Changing a nanobody one residue at a time against a Nudix hydrolase

A leucine sits among the charged side chains of a helix on the target, a Nudix hydrolase domain-containing protein from Pseudomonadota. This helix and the loops near it form the site for the binder, a nanobody (VHH). All structures and binding outcomes here are computational estimates, and none has been measured.

Target sequence: MTPPVQPGAILVGVGVIILRDGRVLLGERAGAHGAGTWALPGGHLEFGETVADCARREALEETGLVLHDIAPAPYASDVFADAGQHYVTLFVTAQATGTPAVLEPAKCLGWTWCRWSDLPGPLFAPLQSLHASGFVPAGTA

Starting nanobody: QVQLQESGGGLVQPGGSLRLSCAASGSVSSILRMGWYRQPPGKQREWVATILKNGAAAYADSVKGRFAISRDNAKNTVYLQMNDLKPEDTAVYYCNAKLEIGRSWGQGTQVTVSS

Folding the sequences together gives this model.
């Protein structure tokens, strides 16, 4: 007798495409979840936050960057069947002031400005999904 | 083992100003960053502002340009200067400190904006 499989919760994240001089900011992930992949700054959407507020908070907290000119980008939906997780990731583009710093070193090894047409690999799955969809941030073509 | 104590709340007319303070004590060296959240009546707690040790800050859109967060590192205290207050700013304001694991929260201070 096999117990019924319960679906995992659907999680909502925000990914922040920070643009400078035609490049986007990526970091190599550390720790258990997605270690060794390249991802945008971001995190979970908290109850009551707008997407833009989440982007501002996560970018400041992880990189020290202060965002402006935040605009929506497409979303991605990623099912991680092995982990029983489903993430919907809401992306935004933004400009920023300041110099990126590694403020959460247990989670990130460093920040790098990358060309969208030549991203490092492997990408964290939500970013891979966005990139593979054909999306190109404005000003990076 | 970080304790946070807010102060400075009160009743103010629309267009007025208040300055909130949050003093941290205990294991203050474990604090990575500090900020403010608020809980409007009948609503969930929402983010207001965050400040890093180097003074860099970010704000929710609803308060940007009207509120200013600042920090006195020698006193382990953060401040929230609230200007041009509106009725929708009415809330209990909570100080928050992000630790390596988890967060520490203050008890909250009531801000009421009413004519």
């Amino acid at each position: 007798m096999t117990p019924p499989v319960q679906p995992g919760a659907i999680l909502v994240g925000v990914g922040v495409i920070i643009l400078r001089d035609g490049r986007v900011l990526l970091g190599e992930r550390a720790g258990a979840h997605g270690a060794g992949t390249w991802a945008l700054p971001g995190g979970h959407l908290e109850f009551g936050e707008t997407v833009a507020d989440c982007a501002r908070r996560e970018a400041l907290e992880e990189t020290g960057l202060v965002l402006h000119d935040i605009a929506p980008a497409p979303y991605a939906s990623d099912v991680f069947a092995d982990a029983g997780q489903h993430y919907v990731t809401l992306f935004v583009t933004a400009q920023a002031t300041g110099t990126p710093a590694v403020l959460e070193p247990a989670k990130c090894l460093g920040w790098t400005w990358c060309r969208w047409s030549d991203l490092p690999g492997p990408l964290f799955a939500p970013l891979q999904s966005l990139h593979a969809s054909g999306f190109v941030p404005a000003g990076t073509a | 083992q970080v304790q946070l104590q807010e102060s400075g709340g009160g009743l103010v007319q629309p267009g007025g100003s208040l300055r909130l303070s949050c003093a941290a004590s205990g294991s203050v060296s474990s604090i990575l960053r500090m900020g403010w959240y608020r809980q409007p009546p009948g609503k969930q707690r929402e983010w207001v502002a965050t400040i890093l040790k180097n003074g860099a800050a970010a704000y929710a859109d609803s308060v940007k340009g009207r509120f200013a967060i600042s920090r006195d590192n020698a006193k382990n205290t953060v401040y929230l200067q609230m200007n041009d207050l509106k009725p929708e700013d009415t809330a209990v304001y909570y100080c928050n400190a992000k630790l390596e694991i988890g967060r520490s929260w203050g008890q909250g201070t009531q801000v009421t904006v009413s004519s």

Residues are numbered sequentially along each chain, not by an antibody scheme. The leucine is target L60, and in the starting model the binder's CDR2 residues T50, L52 and A58 gather around it. From the binder's framework, W47 lies against target D53 and R57, Q44 meets target F47, and D61 forms a salt bridge with target R56. Each mutant makes one change to the running best, initially this starting design, and is compared with it.

1. R33F, in CDR1, makes predicted binding much stronger. The arginine forms salt bridges with target E61 and E104, and the phenylalanine gives these up to rest against the same glutamates. Elsewhere, binder T50 gains a hydrogen bond and close contact with target E61, and binder R103 gains a salt bridge to it. The ring may fill this space well while letting other side chains satisfy the glutamate, so losing a salt bridge need not be a net cost. R33F is carried forward.

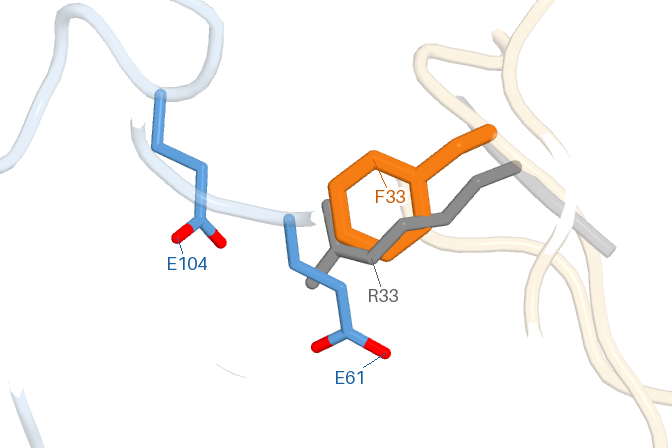
R33F with target E61 and E104, showing the old side chain in gray, the new one in orange and target residues in blue. The close-ups each come from a single predicted structure, whose polar contacts are dashed; some don't hold up in repeat predictions, and the text doesn't count them.

2. With S30T, also in CDR1, predicted binding is about the same. Neither serine nor the slightly bulkier threonine keeps up a contact with the target, which probably leaves the added methyl group with nothing to act on. The running best retains S30.

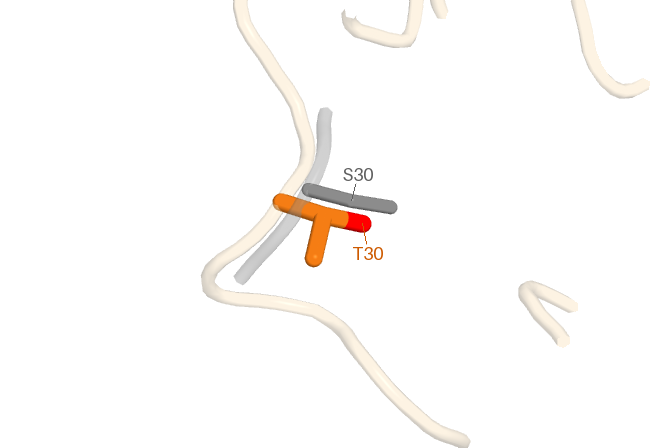
S30T, with no target residue near enough to be drawn.

3. T50P, in CDR2, is computed to be highly unfavorable. The threonine sits against target L60 and E61 and hydrogen-bonds to the latter, whereas the mutant cannot be placed on the target with confidence. Proline has no hydroxyl to make that bond, and its ring restricts the backbone, so both lost chemistry and altered shape could contribute. T50 stays.

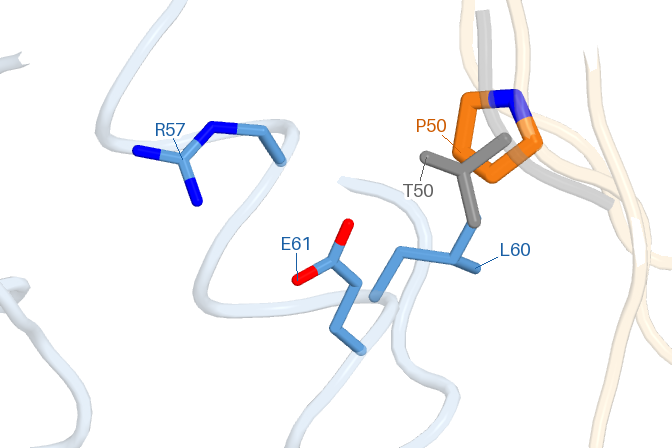
T50P with target R57, L60 and E61.

4. The CDR2 change A56G gives weaker predicted binding. Alanine grazes target L60, G64 and V66, while glycine keeps only a faint contact with L60. Nearby, binder A58 loses its contact with target R56. Removing the methyl group may loosen this stretch of backbone, which would explain why the effect reaches a neighbor. The change is dropped.

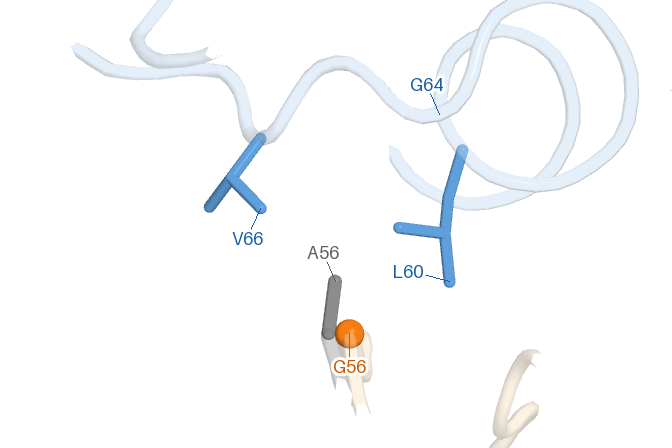
A56G with target L60, G64 and V66.

5. With L52F, in CDR2, the modelled interface deteriorates sharply. The leucine nestles against target L60, G64 and L103, spanning helix and loops. No reliable binding arrangement emerges with phenylalanine. Both side chains are hydrophobic, so the likely difficulty is fitting a larger, flat ring into the same space. L52 remains.

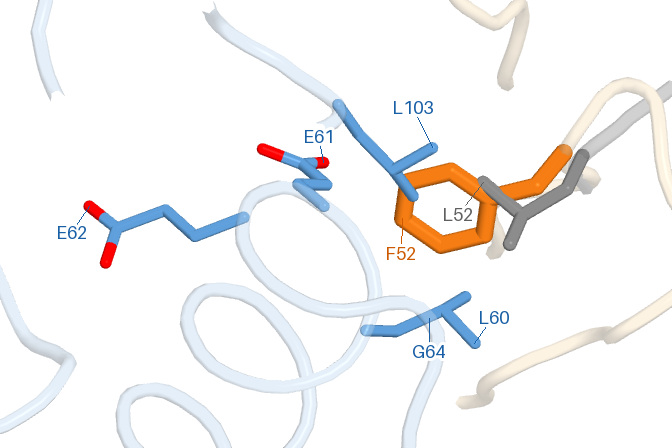
L52F laid onto the earlier design's pose, with target L60, E61, E62, G64 and L103.

6. L32P, in CDR1, is computed to be roughly neutral. The leucine only brushes target L103, and the proline makes no lasting contact. That marginal contact seems to be worth little, and the backbone here appears to accept proline. The running best keeps L32.

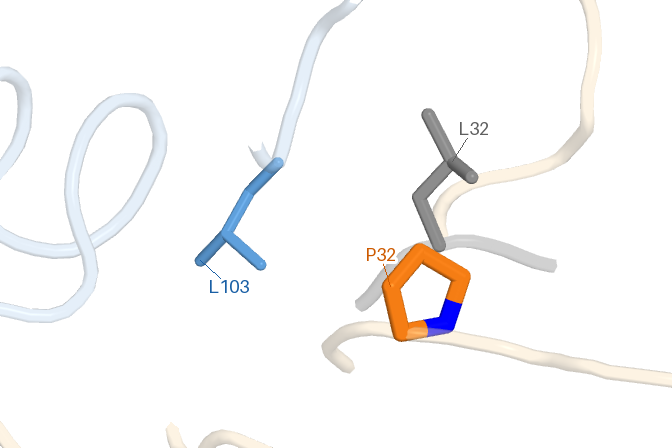
L32P with target L103.

7. For K98R, in CDR3, predicted binding is stronger. The lysine hardly reaches E104 in a target loop, but the arginine forms a salt bridge with it. Since the charge is unchanged, the gain plausibly comes from arginine's longer reach and its flat guanidinium group, which pairs well with a carboxylate. K98R joins R33F in the running best.

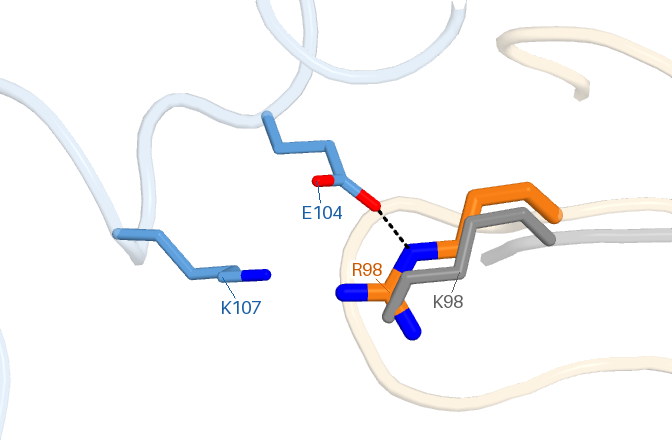
K98R with target E104 and K107.

8. A58V, in CDR2, leaves predicted binding much weaker. Valine lies against target R56 and L60 just as alanine does, so the contacts alone do not explain the result. One possibility is that a branched side chain is too bulky this close to the target helix. A58 is retained.

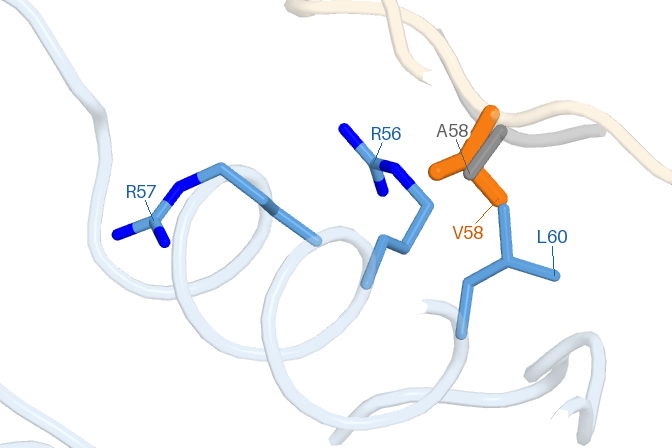
A58V with target R56, R57 and L60.

9. With the CDR3 change E100L, the modelled interface improves. The glutamate makes only glancing contact with target A106, whereas the leucine settles against target P105. A proline ring offers a nonpolar surface that should suit leucine better than a carboxylate, and removing a negative charge near target E104 may also help. The running best now carries R33F, K98R and E100L.

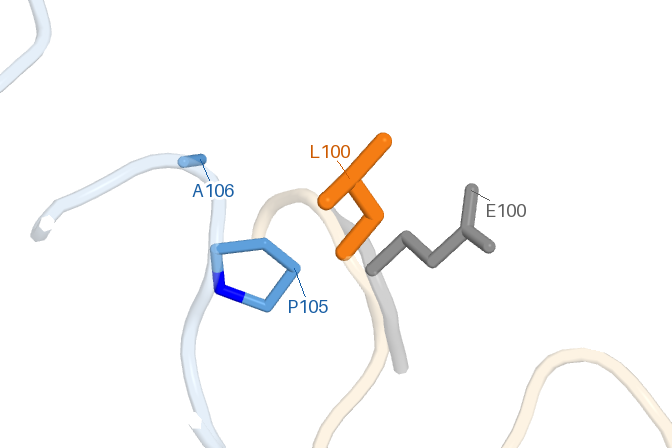
E100L with target P105 and A106.

10. L52P, in CDR2, is computed to be strongly unfavorable. Where leucine fits against target L60, G64 and L103, the proline mutant yields no dependable model of the complex. Proline is probably too short to span those residues, and it may also distort the start of the CDR2 turn. The leucine is kept.

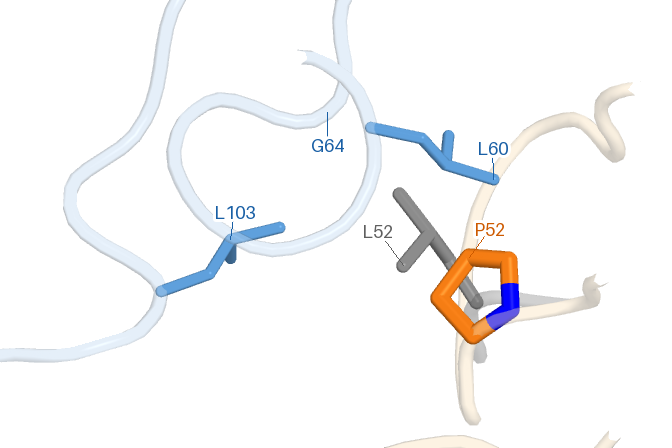
L52P with target L60, G64 and L103.

11. R103D reverses a charge in the binder's CDR3, and predicted binding is far weaker. The arginine forms a salt bridge with target E61, but with aspartate the binder's position on the target becomes uncertain. In the earlier arrangement, the change would replace an attraction with a like charge near that glutamate, a plausible cause of the loss. R103 stays.

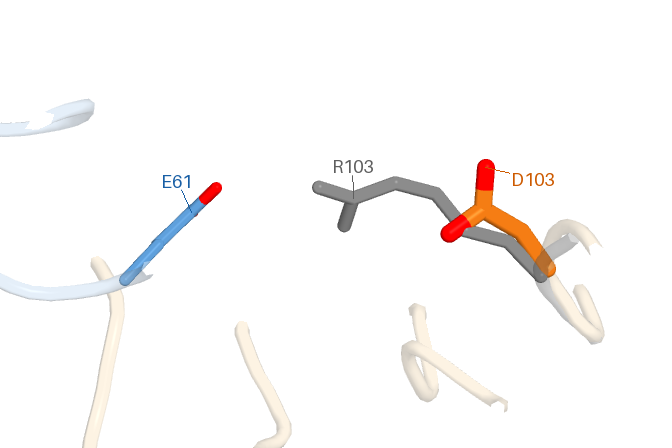
R103D laid onto the earlier design's pose, with target E61.

12. After A58I, in CDR2, the modelled interface deteriorates severely. Alanine tucks against target R56 and L60, and the isoleucine mutant finds no convincing placement. Together with the valine result, this suggests that the helix leaves room for a methyl group but not for a larger, branched side chain. The running best is unchanged.

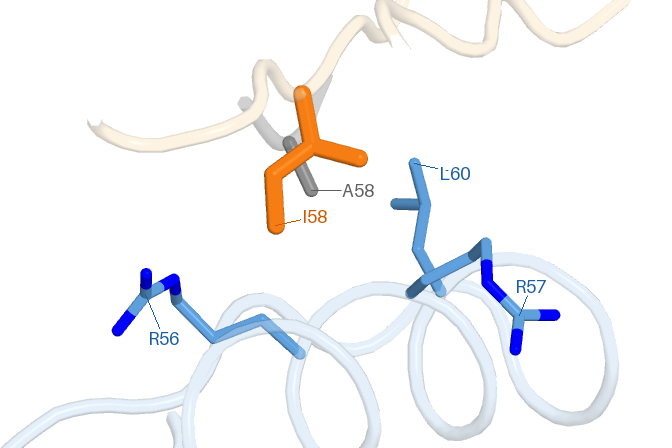
A58I with target R56, R57 and L60.

13. L32K, in CDR1, makes predicted binding much weaker. In the current running best, the leucine skims target L103, E104 and P105. Lysine holds no stable contact, and binder L100 loses its hold on target P105. Proline also lacks contacts here yet is tolerated in mutant 6, so losing the leucine may not be the whole cause. The new charge may disturb CDR3, or position 32 may matter more now that L100 is present. L32 is kept.

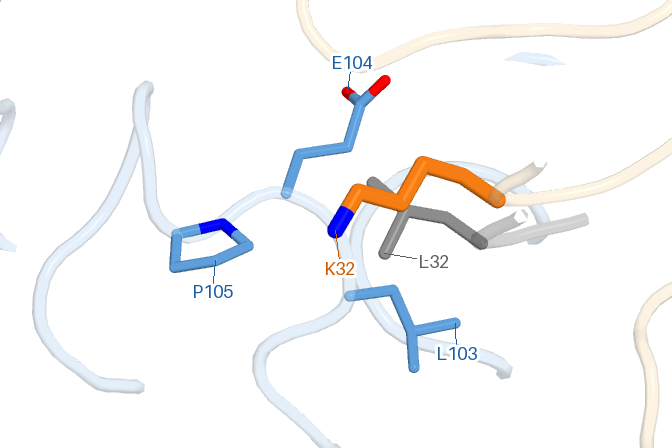
L32K with target L103, E104 and P105.

14. The CDR3 change R98L is computed to be very unfavorable. The arginine pairs with target E104, although it also lies near the like charge of target K107. Leucine still touches E104 but cannot form the salt bridge, and the contact between binder L100 and target P105 disappears. The bridge appears to outweigh any repulsion and may help hold CDR3 against the target loop. R98 remains.

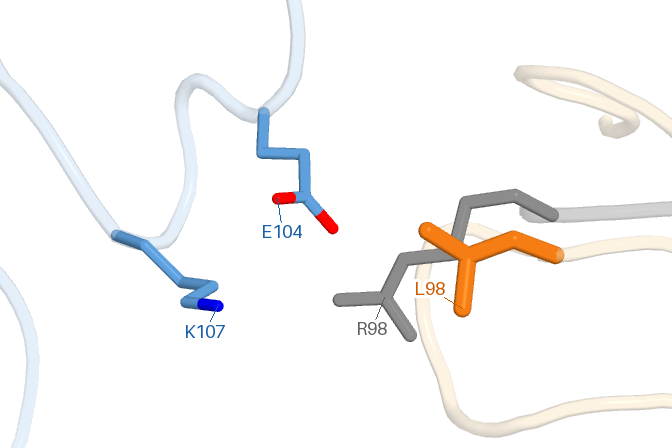
R98L with target E104 and K107.

15. L100Y, in CDR3, leaves predicted binding essentially unchanged. Tyrosine preserves the leucine's contact with target P105 and extends to target A106. Covering the proline seems to be what counts, and either an aliphatic or an aromatic side chain can do it. The wider contact brings no clear gain, so the running best keeps L100.

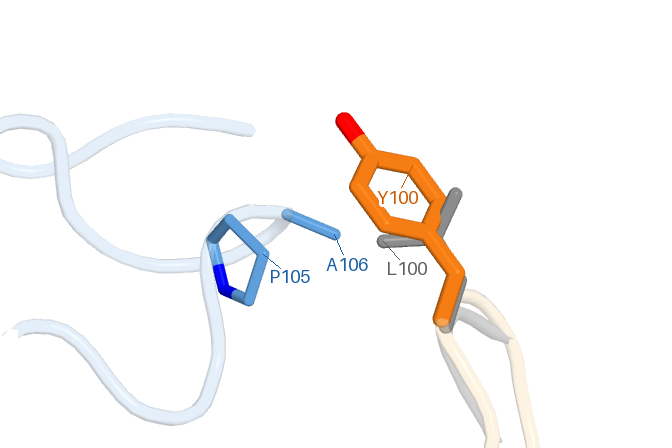
L100Y with target P105 and A106.

16. With L52D, in CDR2, predicted binding is far weaker. The leucine's contacts with target L60, G64 and L103 give way to a complex that cannot be modelled with confidence. A carboxylate is costly to bury against such a nonpolar patch. Taken with phenylalanine and proline, aspartate suggests that this position needs both leucine's hydrophobicity and something close to its shape. The change is discarded.

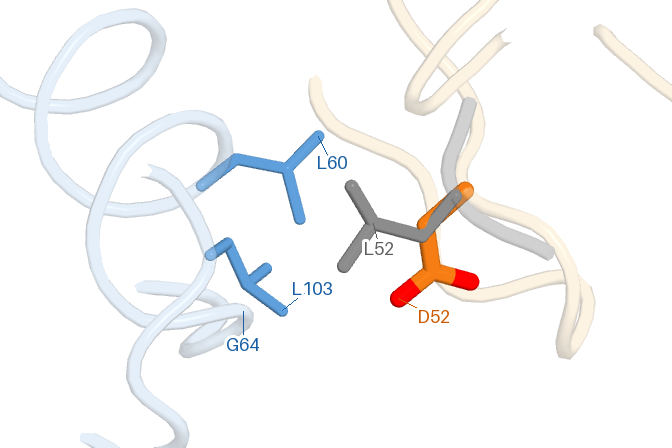
L52D with target L60, G64 and L103.

17. R103N, in the binder's CDR3, is computed to be unfavorable. The salt bridge to target E61 is lost, and the shorter, neutral asparagine makes no persistent contact in its place. Because no negative charge is introduced, this result suggests that the arginine is useful in itself. R103 is retained.

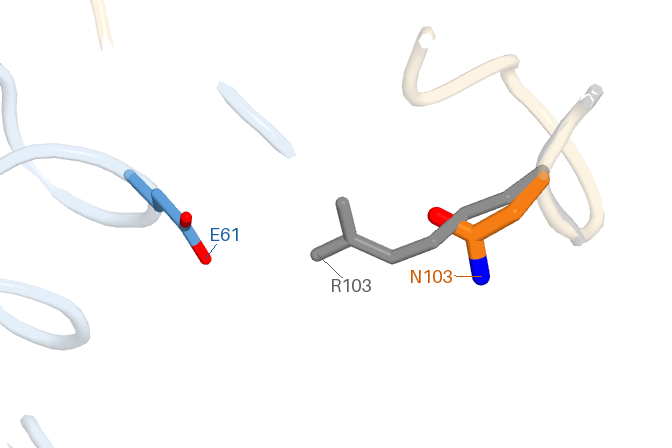
R103N with target E61.

18. With R103V, at the same binder position, the modelled interface deteriorates greatly. Valine loses the salt bridge to target E61 without finding another partner, and binder L100 also comes away from target P105. All the replacements tried here remove the bridge, and valine may additionally shift CDR3, which would explain why it fares worse than asparagine. The running best stands.

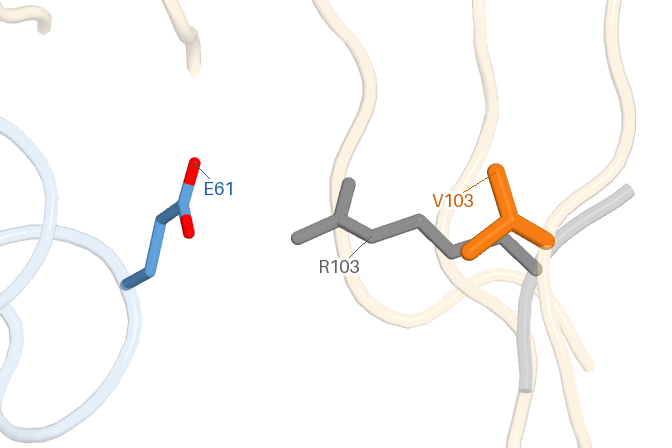
R103V with target E61.

The best design overall is mutant 9, which combines R33F, K98R and E100L. Its predicted binding is much stronger than that of the starting nanobody, and its interface is modelled with confidence.

Final nanobody: QVQLQESGGGLVQPGGSLRLSCAASGSVSSILFMGWYRQPPGKQREWVATILKNGAAAYADSVKGRFAISRDNAKNTVYLQMNDLKPEDTAVYYCNARLLIGRSWGQGTQVTVSS

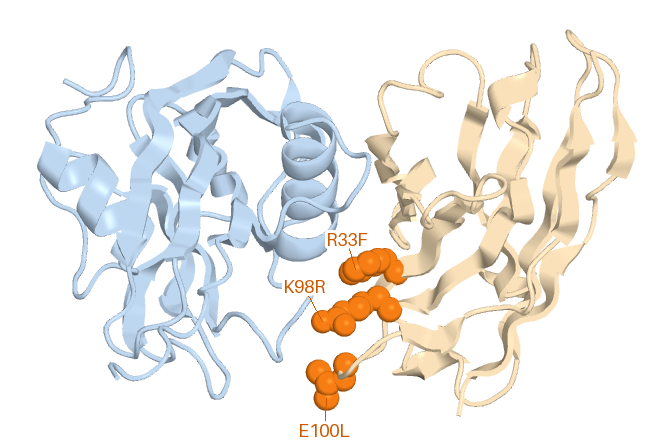
The whole final complex, with the target in pale blue, the binder in pale orange and the side chains changed by R33F, K98R and E100L as orange spheres.

Around target L60, the predictions favor a close, mostly nonpolar fit from CDR2. That means leucine at binder position 52 to span target L60, G64 and L103, small alanines at 56 and 58, and threonine at 50 to hydrogen-bond with target E61. The binder's framework residues Q44, W47 and D61 contact the target in both the starting and final models, but no mutant tests them.

At target E61 and E104, the predictions favor phenylalanine at binder position 33 lying against both, with the positive charge supplied from CDR3: arginine at 103 for E61 and arginine at 98 for E104. At binder position 100, they favor a side chain that can cover target P105, with leucine and tyrosine doing about equally well.

The binder changes to avoid, by these predictions, are proline at 50, a ring or an acid at 52, glycine at 56, branched bulk at 58, lysine at 32 and the loss of either CDR3 arginine.